# Substitutions in a minibinder against a fungal DUF967 domain

A tryptophan on a helix of the target marks the binding site, with a histidine and several charged side chains nearby. The target is a DUF967 domain protein from Dikarya, and the binder is a 74-residue helical miniprotein. All structures and binding outcomes here come from computation, not from experiment.

Target sequence: MSSATFKPVAKSPTDLDEILRIEESLVVPHFTTSDAFDLGLLLQTRLADASKPALISIVAPSGLAAPLSPTRTLFQCSARAGVSPDNEVWVARKAQTVFRFGVSSWYMGQKLKGDEKLFAAKFGLSPTDASKYAIHGGAVPVRVKGVEAPVAVVIVSGLSQDEDNGVVVEVLQEWIKTA

Starting binder: SKKKKELAEQLLEIAEKWNDMTISEQYAAKDKADKILEEAIPENPDVKDAAEEILRNNPIDVEKLKEVIEILSQ

The two are predicted to dock like this:
Amino acid sequence: MSSATFKPVAKSPTDLDEILRIEESLVVPHFTTSDAFDLGLLLQTRLADASKPALISIVAPSGLAAPLSPTRTLFQCSARAGVSPDNEVWVARKAQTVFRFGVSSWYMGQKLKGDEKLFAAKFGLSPTDASKYAIHGGAVPVRVKGVEAPVAVVIVSGLSQDEDNGVVVEVLQEWIKTA
Amino acid sequence: SKKKKELAEQLLEIAEKWNDMTISEQYAAKDKADKILEEAIPENPDVKDAAEEILRNNPIDVEKLKEVIEILSQ
């Protein structure tokens, strides 16, 4: 599926302790709107040569001053032309999982072995409420040192869920090391 | 038979591509696989238990699907 020029995304870990350890290491000293823009551009560059279009989104929870939407978009772009409306749906659903549970949508999927019925039952969700979430990889929390809850979520939708998760982790790790 | 092998080939394509599919592609592939499995069961009772397990679940258990493919391929 990837083109010959696209660097493959490393397989995401499946061991829950390893996944969580990685996510807990994704802590930055600050995360401003400028940081989100810079990170979003790194993702766009990384995904520009992918065989499939991907939607990149970075969102934060809305504050009291933004009552029209539960989240505030800090960055969004398609890496290539041709993203579908489905990608926007998956972005929103993956983000909701991270905001509610504090872990990546990949972690939740691995914990539940992708079983969406078990997810709904375990958390007491009606079918309507369960459809607001996704337990598919591609949404990863951003944490700031000293802040208990994630301050933002970085989301990719358009590749396989393993690749969607892996590329976000890869780019965020590299950005942290060089920022 | 040729029908049995044709069903196996269609399932194999899904199994081989599954982990590289997008989420939306996986949902479509699951619908397709379910129809193939439902068609296979009456003529191939050997696959019934494995096929019914796959039909009950989402996502597809690729290893269980390979068991069905192997039976259909003889």
């Amino acid at each position: 599926m990837s083109s010959a020029t696209f660097k493959p995304v490393a397989k995401s870990p499946t061991d829950l302790d390893e996944i969580l350890r990685i996510e807990e290491s994704l802590v930055v000293p600050h995360f401003t709107t400028s940081d989100a823009f810079d990170l979003g551009l790194l993702l766009q560059t990384r995904l520009a040569d992918a065989s499939k279009p991907a939607l990149i989104s970075i969102v934060a929870p809305s504050g009291l001053a933004a009552p029209l939407s539960p989240t505030r978009t800090l960055f969004q772009c398609s890496a290539r032309a041709g993203v579908s409306p489905d990608n926007e749906v998956w972005v929103a659903r993956k983000a909701q999982t991270v905001f509610r549970f504090g872990v990546s949508s990949w972690y939740m999927g691995q914990k539940l072995k992708g079983d969406e019925k078990l997810f709904a039952a375990k958390f007491g969700l009606s079918p309507t409420d369960a459809s607001k979430y996704a337990i598919h990889g591609g949404a990863v929390p951003v944490r700031v040192k000293g802040v208990e809850a994630p301050v933002a979520v970085v989301i990719v939708s358009g590749l396989s869920q393993d690749e969607d998760n892996g590329v976000v982790v890869e780019v965020l790790q590299e950005w942290i090391k060089t920022a | 038979s040729k029908k049995k092998k044709e069903l196996a080939e269609q399932l194999l394509e899904i199994a081989e591509k599954w982990n590289d599919m997008t989420i939306s592609e996986q949902y479509a592939a699951k619908d397709k696989a379910d129809k193939i499995l439902e068609e296979a069961i009456p003529e191939n009772p050997d696959v019934k238990d494995a096929a019914e397990e796959i039909l009950r679940n989402n996502p597809i258990d690729v290893e269980k699907l390979k068991e069905v493919i192997e039976i259909l391929s003889q």

In the starting model, the binder's second helix lies against target W90. Binder I23 touches W90 and H136, S24 hydrogen-bonds to D86 and W90, and Y27 rests on W90 while hydrogen-bonding to E116. Binder D20, T22 and E25 meet target K52, and binder P59 touches target G114.

Each step applies substitutions to the parent sequence, meaning the best design up to that point. All substitutions are in the binder.

## Step 1: K4Y+I23S

The K4Y+I23S variant is predicted to underperform the parent sequence, and it is not carried forward. Position 4, in the first helix, has no stable target contact, whereas I23 lies against target W90 and H136. The variant cannot be placed reliably on the target. A small serine may fill too little of the space beside those rings, although neither substitution is tested alone.

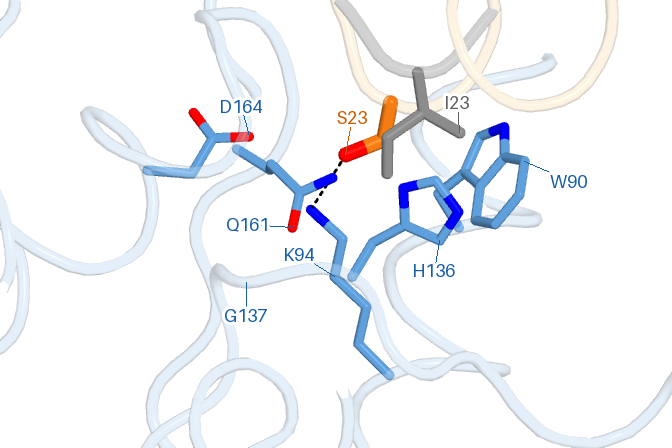
I23S near target W90, K94 and H136, with the old side chain gray, the new one orange and target residues blue. Only one of the repeated predictions is pictured each time, with dashes for its possible hydrogen bonds; the text counts only contacts that most of the models share.

## Step 2: I23D+Y27Q

Put simply, I23D+Y27Q makes the binder hold the target more tightly in the prediction. D23 keeps the contacts with target W90 and H136 and adds a salt bridge to K94 and a hydrogen bond to S157. These polar partners plausibly offset the like charge of nearby target D164. Q27 still rests on W90 but lacks the tyrosine's hydrogen bond to E116.

Elsewhere, binder T22, Q26 and R56 gain contacts with target G158, Q161 and D115, respectively, while the S24–D86 and P59–G114 contacts disappear. The gain belongs to the pair, which enters the parent sequence.

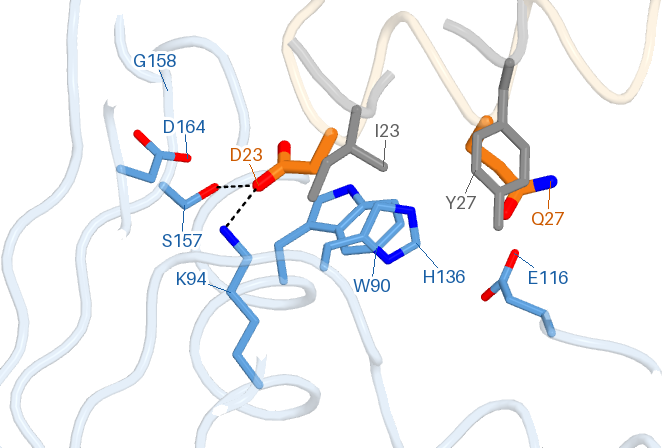
I23D+Y27Q with target W90, K94, E116, H136 and S157.

## Step 3: M21F+S24E

M21F+S24E greatly weakens predicted affinity and is discarded. In the parent sequence, loop residue M21 only grazes target K52 and L159 to Q161, and S24 hydrogen-bonds to W90. No dependable binding geometry emerges for the variant. Glutamate would bring extra length and negative charge near target D86, but the phenylalanine could also be responsible.

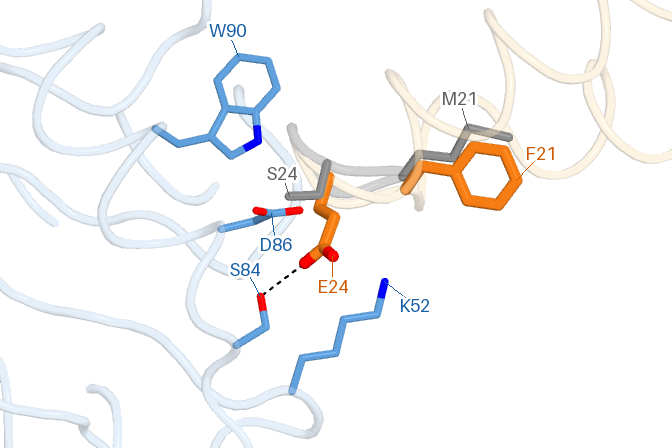
M21F+S24E with target K52, S84, D86 and W90.

## Step 4: D23V

Following D23V, the complex shows severely impaired binding in the model, so D23 stays. Valine can form neither the salt bridge to target K94 nor the hydrogen bond to S157, and the variant's placement is uncertain. This single substitution shows the importance of position 23. Hydrophobicity alone is an incomplete explanation, since isoleucine supports an interface in the starting design.

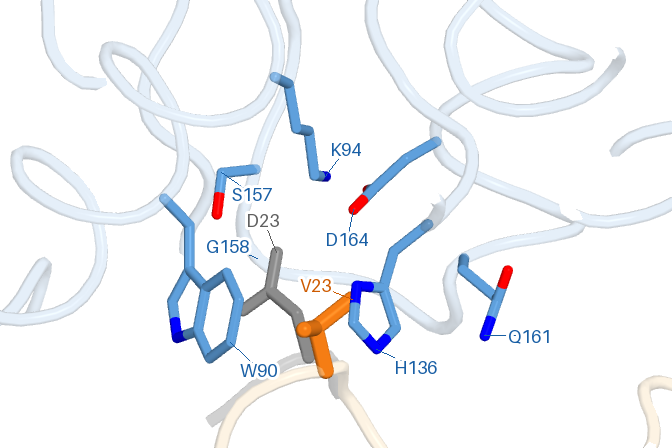
D23V with target W90, K94, H136, S157 and D164.

## Step 5: D20G+R56W

The D20G+R56W variant falls far below the parent sequence in predicted binding and is dropped. D20, in the first helix, makes a backbone hydrogen bond with target K52, and R56, in the third, forms a salt bridge with target D115. The variant has no well-defined bound position. Glycine may loosen the helix and tryptophan cannot supply the charge pair, but their effects are not separable.

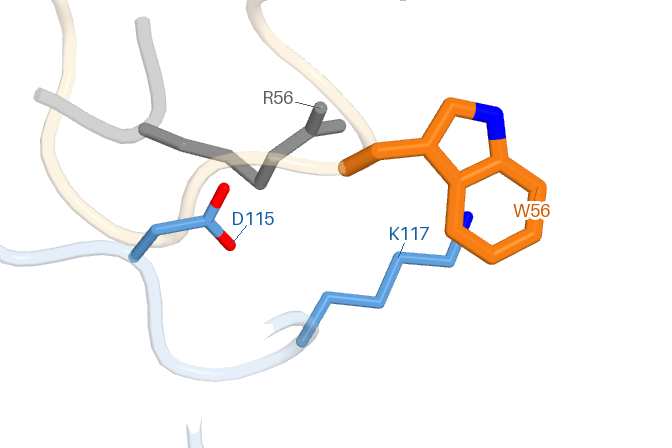
R56W near target D115 and K117, with the variant laid onto the earlier design's pose.

## Step 6: D23A+R56H

D23A+R56H is expected to make the binder stick much less tightly, and the parent sequence stands. The model again fails to settle on a complex. Alanine lacks the carboxylate that pairs with target K94, and histidine is shorter than arginine and mostly neutral, making it a poor partner for target D115. Both salt bridges are probably forfeited.

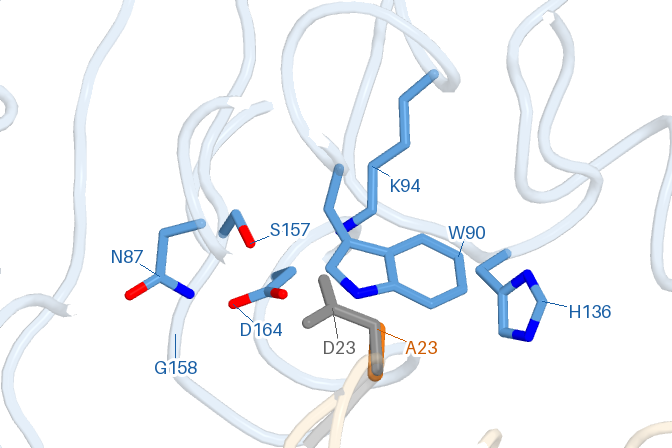
D23A with target W90, K94, H136 and S157.

## Step 7: I60G

I60G improves predicted affinity and joins the parent sequence. This loop position has no stable target contact as either isoleucine or glycine. Elsewhere, binder D23 gains a hydrogen bond to target H136, and binder K30 gains one to the backbone of G114. Binder T22 loses its packing against G158 and L159, and E25 loses its salt bridge to K52. The effect appears indirect, perhaps because a more flexible loop lets the helices seat differently.

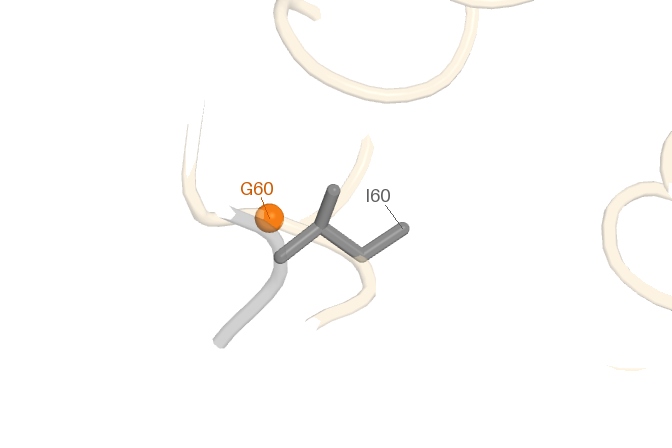
I60G, with no target residue close enough to be drawn.

## Step 8: D31Q+I41A+N57S

Following D31Q+I41A+N57S, the modelled complex shows improved binding, and all three substitutions are retained. Position 31 in the second helix and position 41 in a loop have no stable target contact before or after. In the third helix, S57 only brushes target K113 and D115, as the asparagine does. The contacts do not explain the gain.

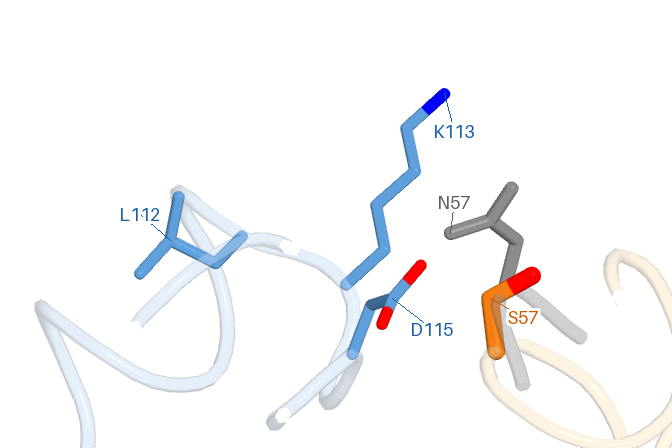
N57S near target L112, K113 and D115.

## Step 9: S57Q+I71L

The S57Q+I71L variant outperforms the parent sequence in predicted binding and replaces it. Where serine makes only glancing contact, the longer Q57 lies against target K113 and D115 and hydrogen-bonds to D115. Position 71, in the fourth helix, remains without a stable contact. The glutamine's reach is a plausible source of the gain, though a contribution from L71 cannot be excluded.

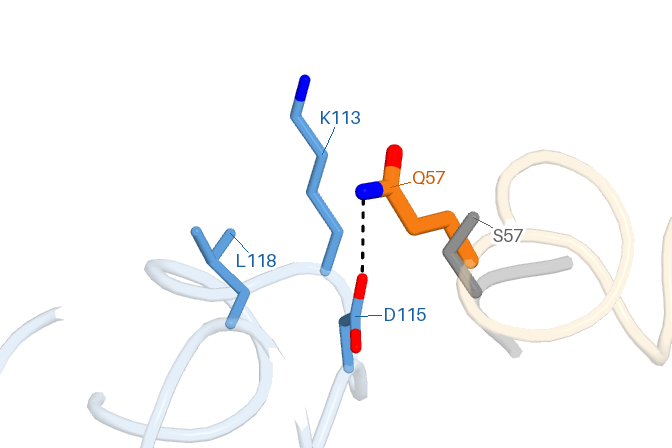
S57Q with target K113, D115 and L118.

## Step 10: Q27R

Put simply, Q27R leaves the binder with a far weaker predicted grip, so Q27 is kept. Glutamine rests on target W90, whereas the arginine variant yields no trustworthy complex. Arginine can often stack on tryptophan, but here its positive charge may be unwelcome near target R93.

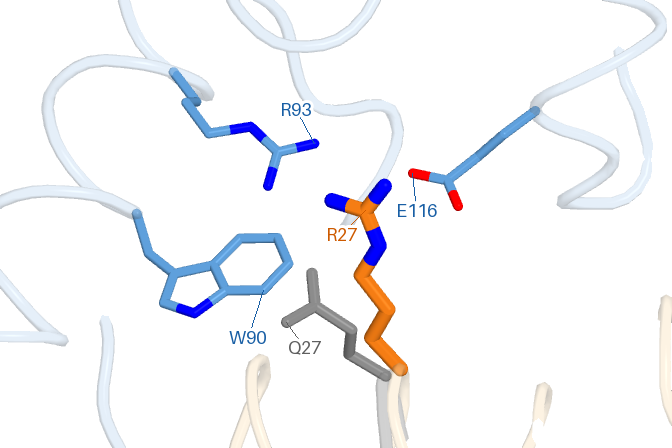
Q27R with target W90, R93 and E116.

## Step 11: D23W+Q57W

D23W+Q57W sharply lowers computed affinity and is set aside. D23 has polar bonds to target K94, H136 and S157, and Q57 has one to target D115. The variant's binding geometry is unresolved. Two bulky indole rings would probably disrupt these bonds and may crowd the interface, especially beside target W90.

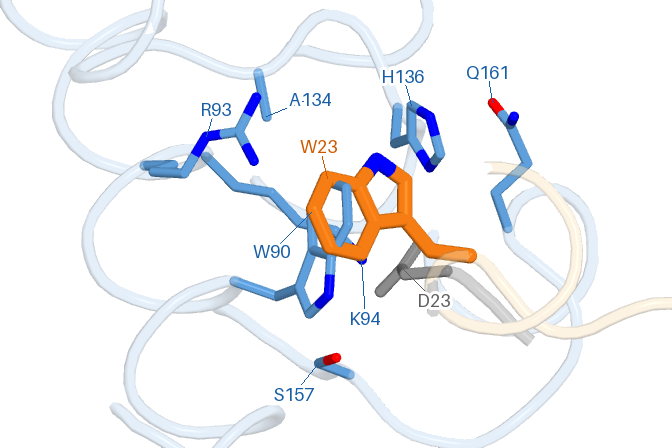
D23W near target W90, K94, H136 and S157, with the variant laid onto the earlier design's pose.

## Step 12: T22F

Following T22F, predicted binding is heavily impaired, and the threonine remains. T22 sits in the loop before the second helix and only skims target K52, G158 and L159. The variant cannot be positioned with confidence. Light contact evidently need not mean spare room: the ring may clash with the target or distort the turn leading to D23.

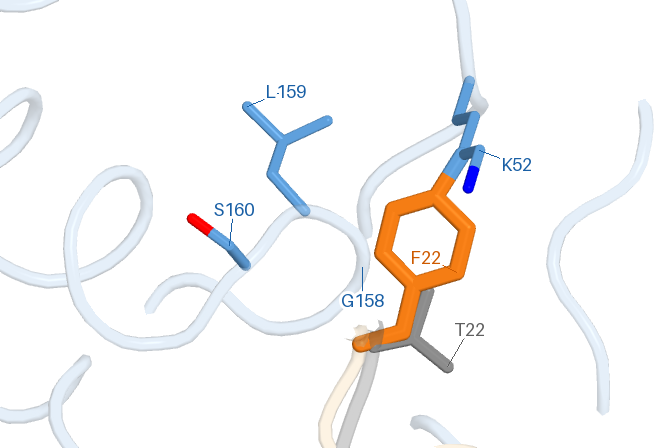
T22F with target K52, G158, L159 and S160.

## Step 13: D23A+R56A

The D23A+R56A variant trails the parent sequence by a wide margin in predicted binding and is not adopted. Here the modelled complex shows what is lost. A23 still touches target W90 and H136 but has no salt bridge to K94 and no hydrogen bonds to H136 or S157. A56 makes only faint contact with target K113 to D115, without a salt bridge, and binder Q57 loses its hydrogen bond to D115.

The like-charge pairings of D23 with target D164 and R56 with target K117 also vanish. That relief apparently does not compensate for the lost bonds.

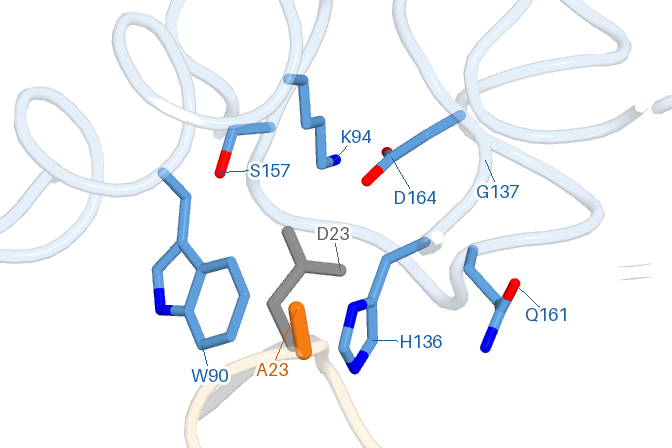
D23A with target W90, K94, H136, S157 and D164.

## Step 14: D20F+Q27L

D20F+Q27L is predicted to make the binder cling far less tightly, and the pair is rejected. The substitutions put hydrophobic side chains at the backbone link to target K52 and at the contact with W90, and no reliable complex results. Both tyrosine and glutamine at position 27 carry an uncharged polar group that leucine lacks, but the loss could equally come from F20.

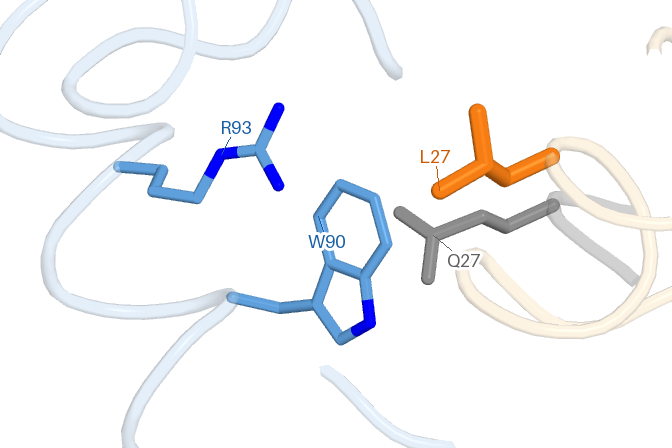
Q27L with target W90 and R93.

## Step 15: D20L+D23S

D20L+D23S drastically reduces expected affinity, leaving the parent sequence unchanged. The variant's position on the target is uncertain. Serine can hydrogen-bond, but it is shorter than aspartate and has no charge to pair with target K94. This fits the other losses of D23, although L20 may also disturb the backbone bond to target K52.

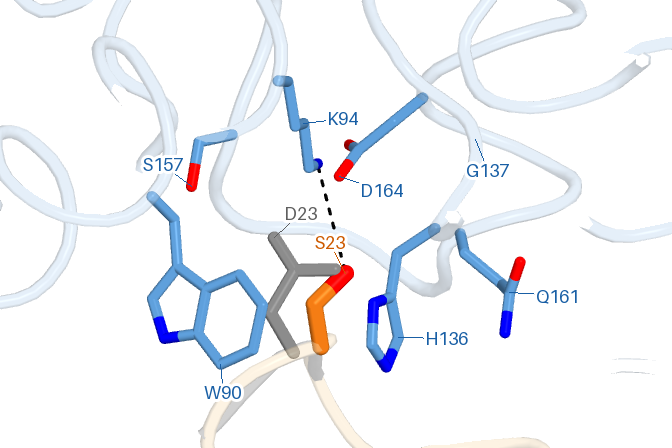
D23S with target W90, K94, H136 and S157.

## Step 16: S24G

Following S24G, the complex shows much poorer computed binding, so S24 is retained. Glycine removes the hydroxyl available to hydrogen-bond with target W90, and the model finds no convincing bound arrangement. The missing bond, a less stable second helix or both may account for the loss.

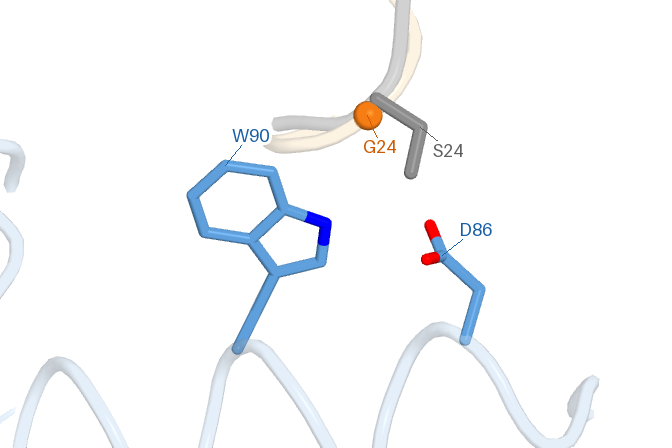
S24G with target D86 and W90.

## The resulting design

The best design is the one from step 9, carrying I23D+Y27Q+D31Q+I41A+N57Q+I60G+I71L relative to the start. Its predicted binding is far better than that of the starting binder, and its interface is modelled with confidence.

Final binder: SKKKKELAEQLLEIAEKWNDMTDSEQQAAKQKADKILEEAAPENPDVKDAAEEILRQNPGDVEKLKEVIELLSQ

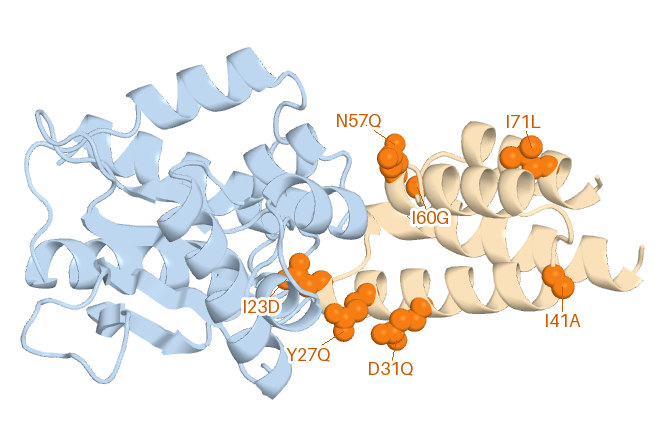
The whole final complex, with the target pale blue, the binder pale orange and side chains that differ from the start as orange spheres.

## What the target wants from a binder

The predictions favor a compact, polar face against target W90. At its center is an aspartate at binder position 23, which lies against W90 and bonds to K94, H136 and S157. A serine at 24 and a glutamine at 27 flank it, the first hydrogen-bonding to W90 and the second resting on it. Binder Q26 adds a hydrogen bond to target Q161, and D20 a backbone bond to K52.

A second patch centers on target D115, where the predictions favor long polar side chains: arginine at 56 for a salt bridge and glutamine at 57 for a hydrogen bond. The evidence for both comes from combined substitutions. Nearby, binder K30 bonds to the backbone of target G114, and glycine at loop position 60 appears to help indirectly.

The clearest changes to avoid, each predicted to be very costly alone, are valine at 23, phenylalanine at 22, glycine at 24 and arginine at 27. More broadly, the predictions disfavor every variant that gives up D23, replaces D20 or R56, or introduces an aromatic ring at the interface.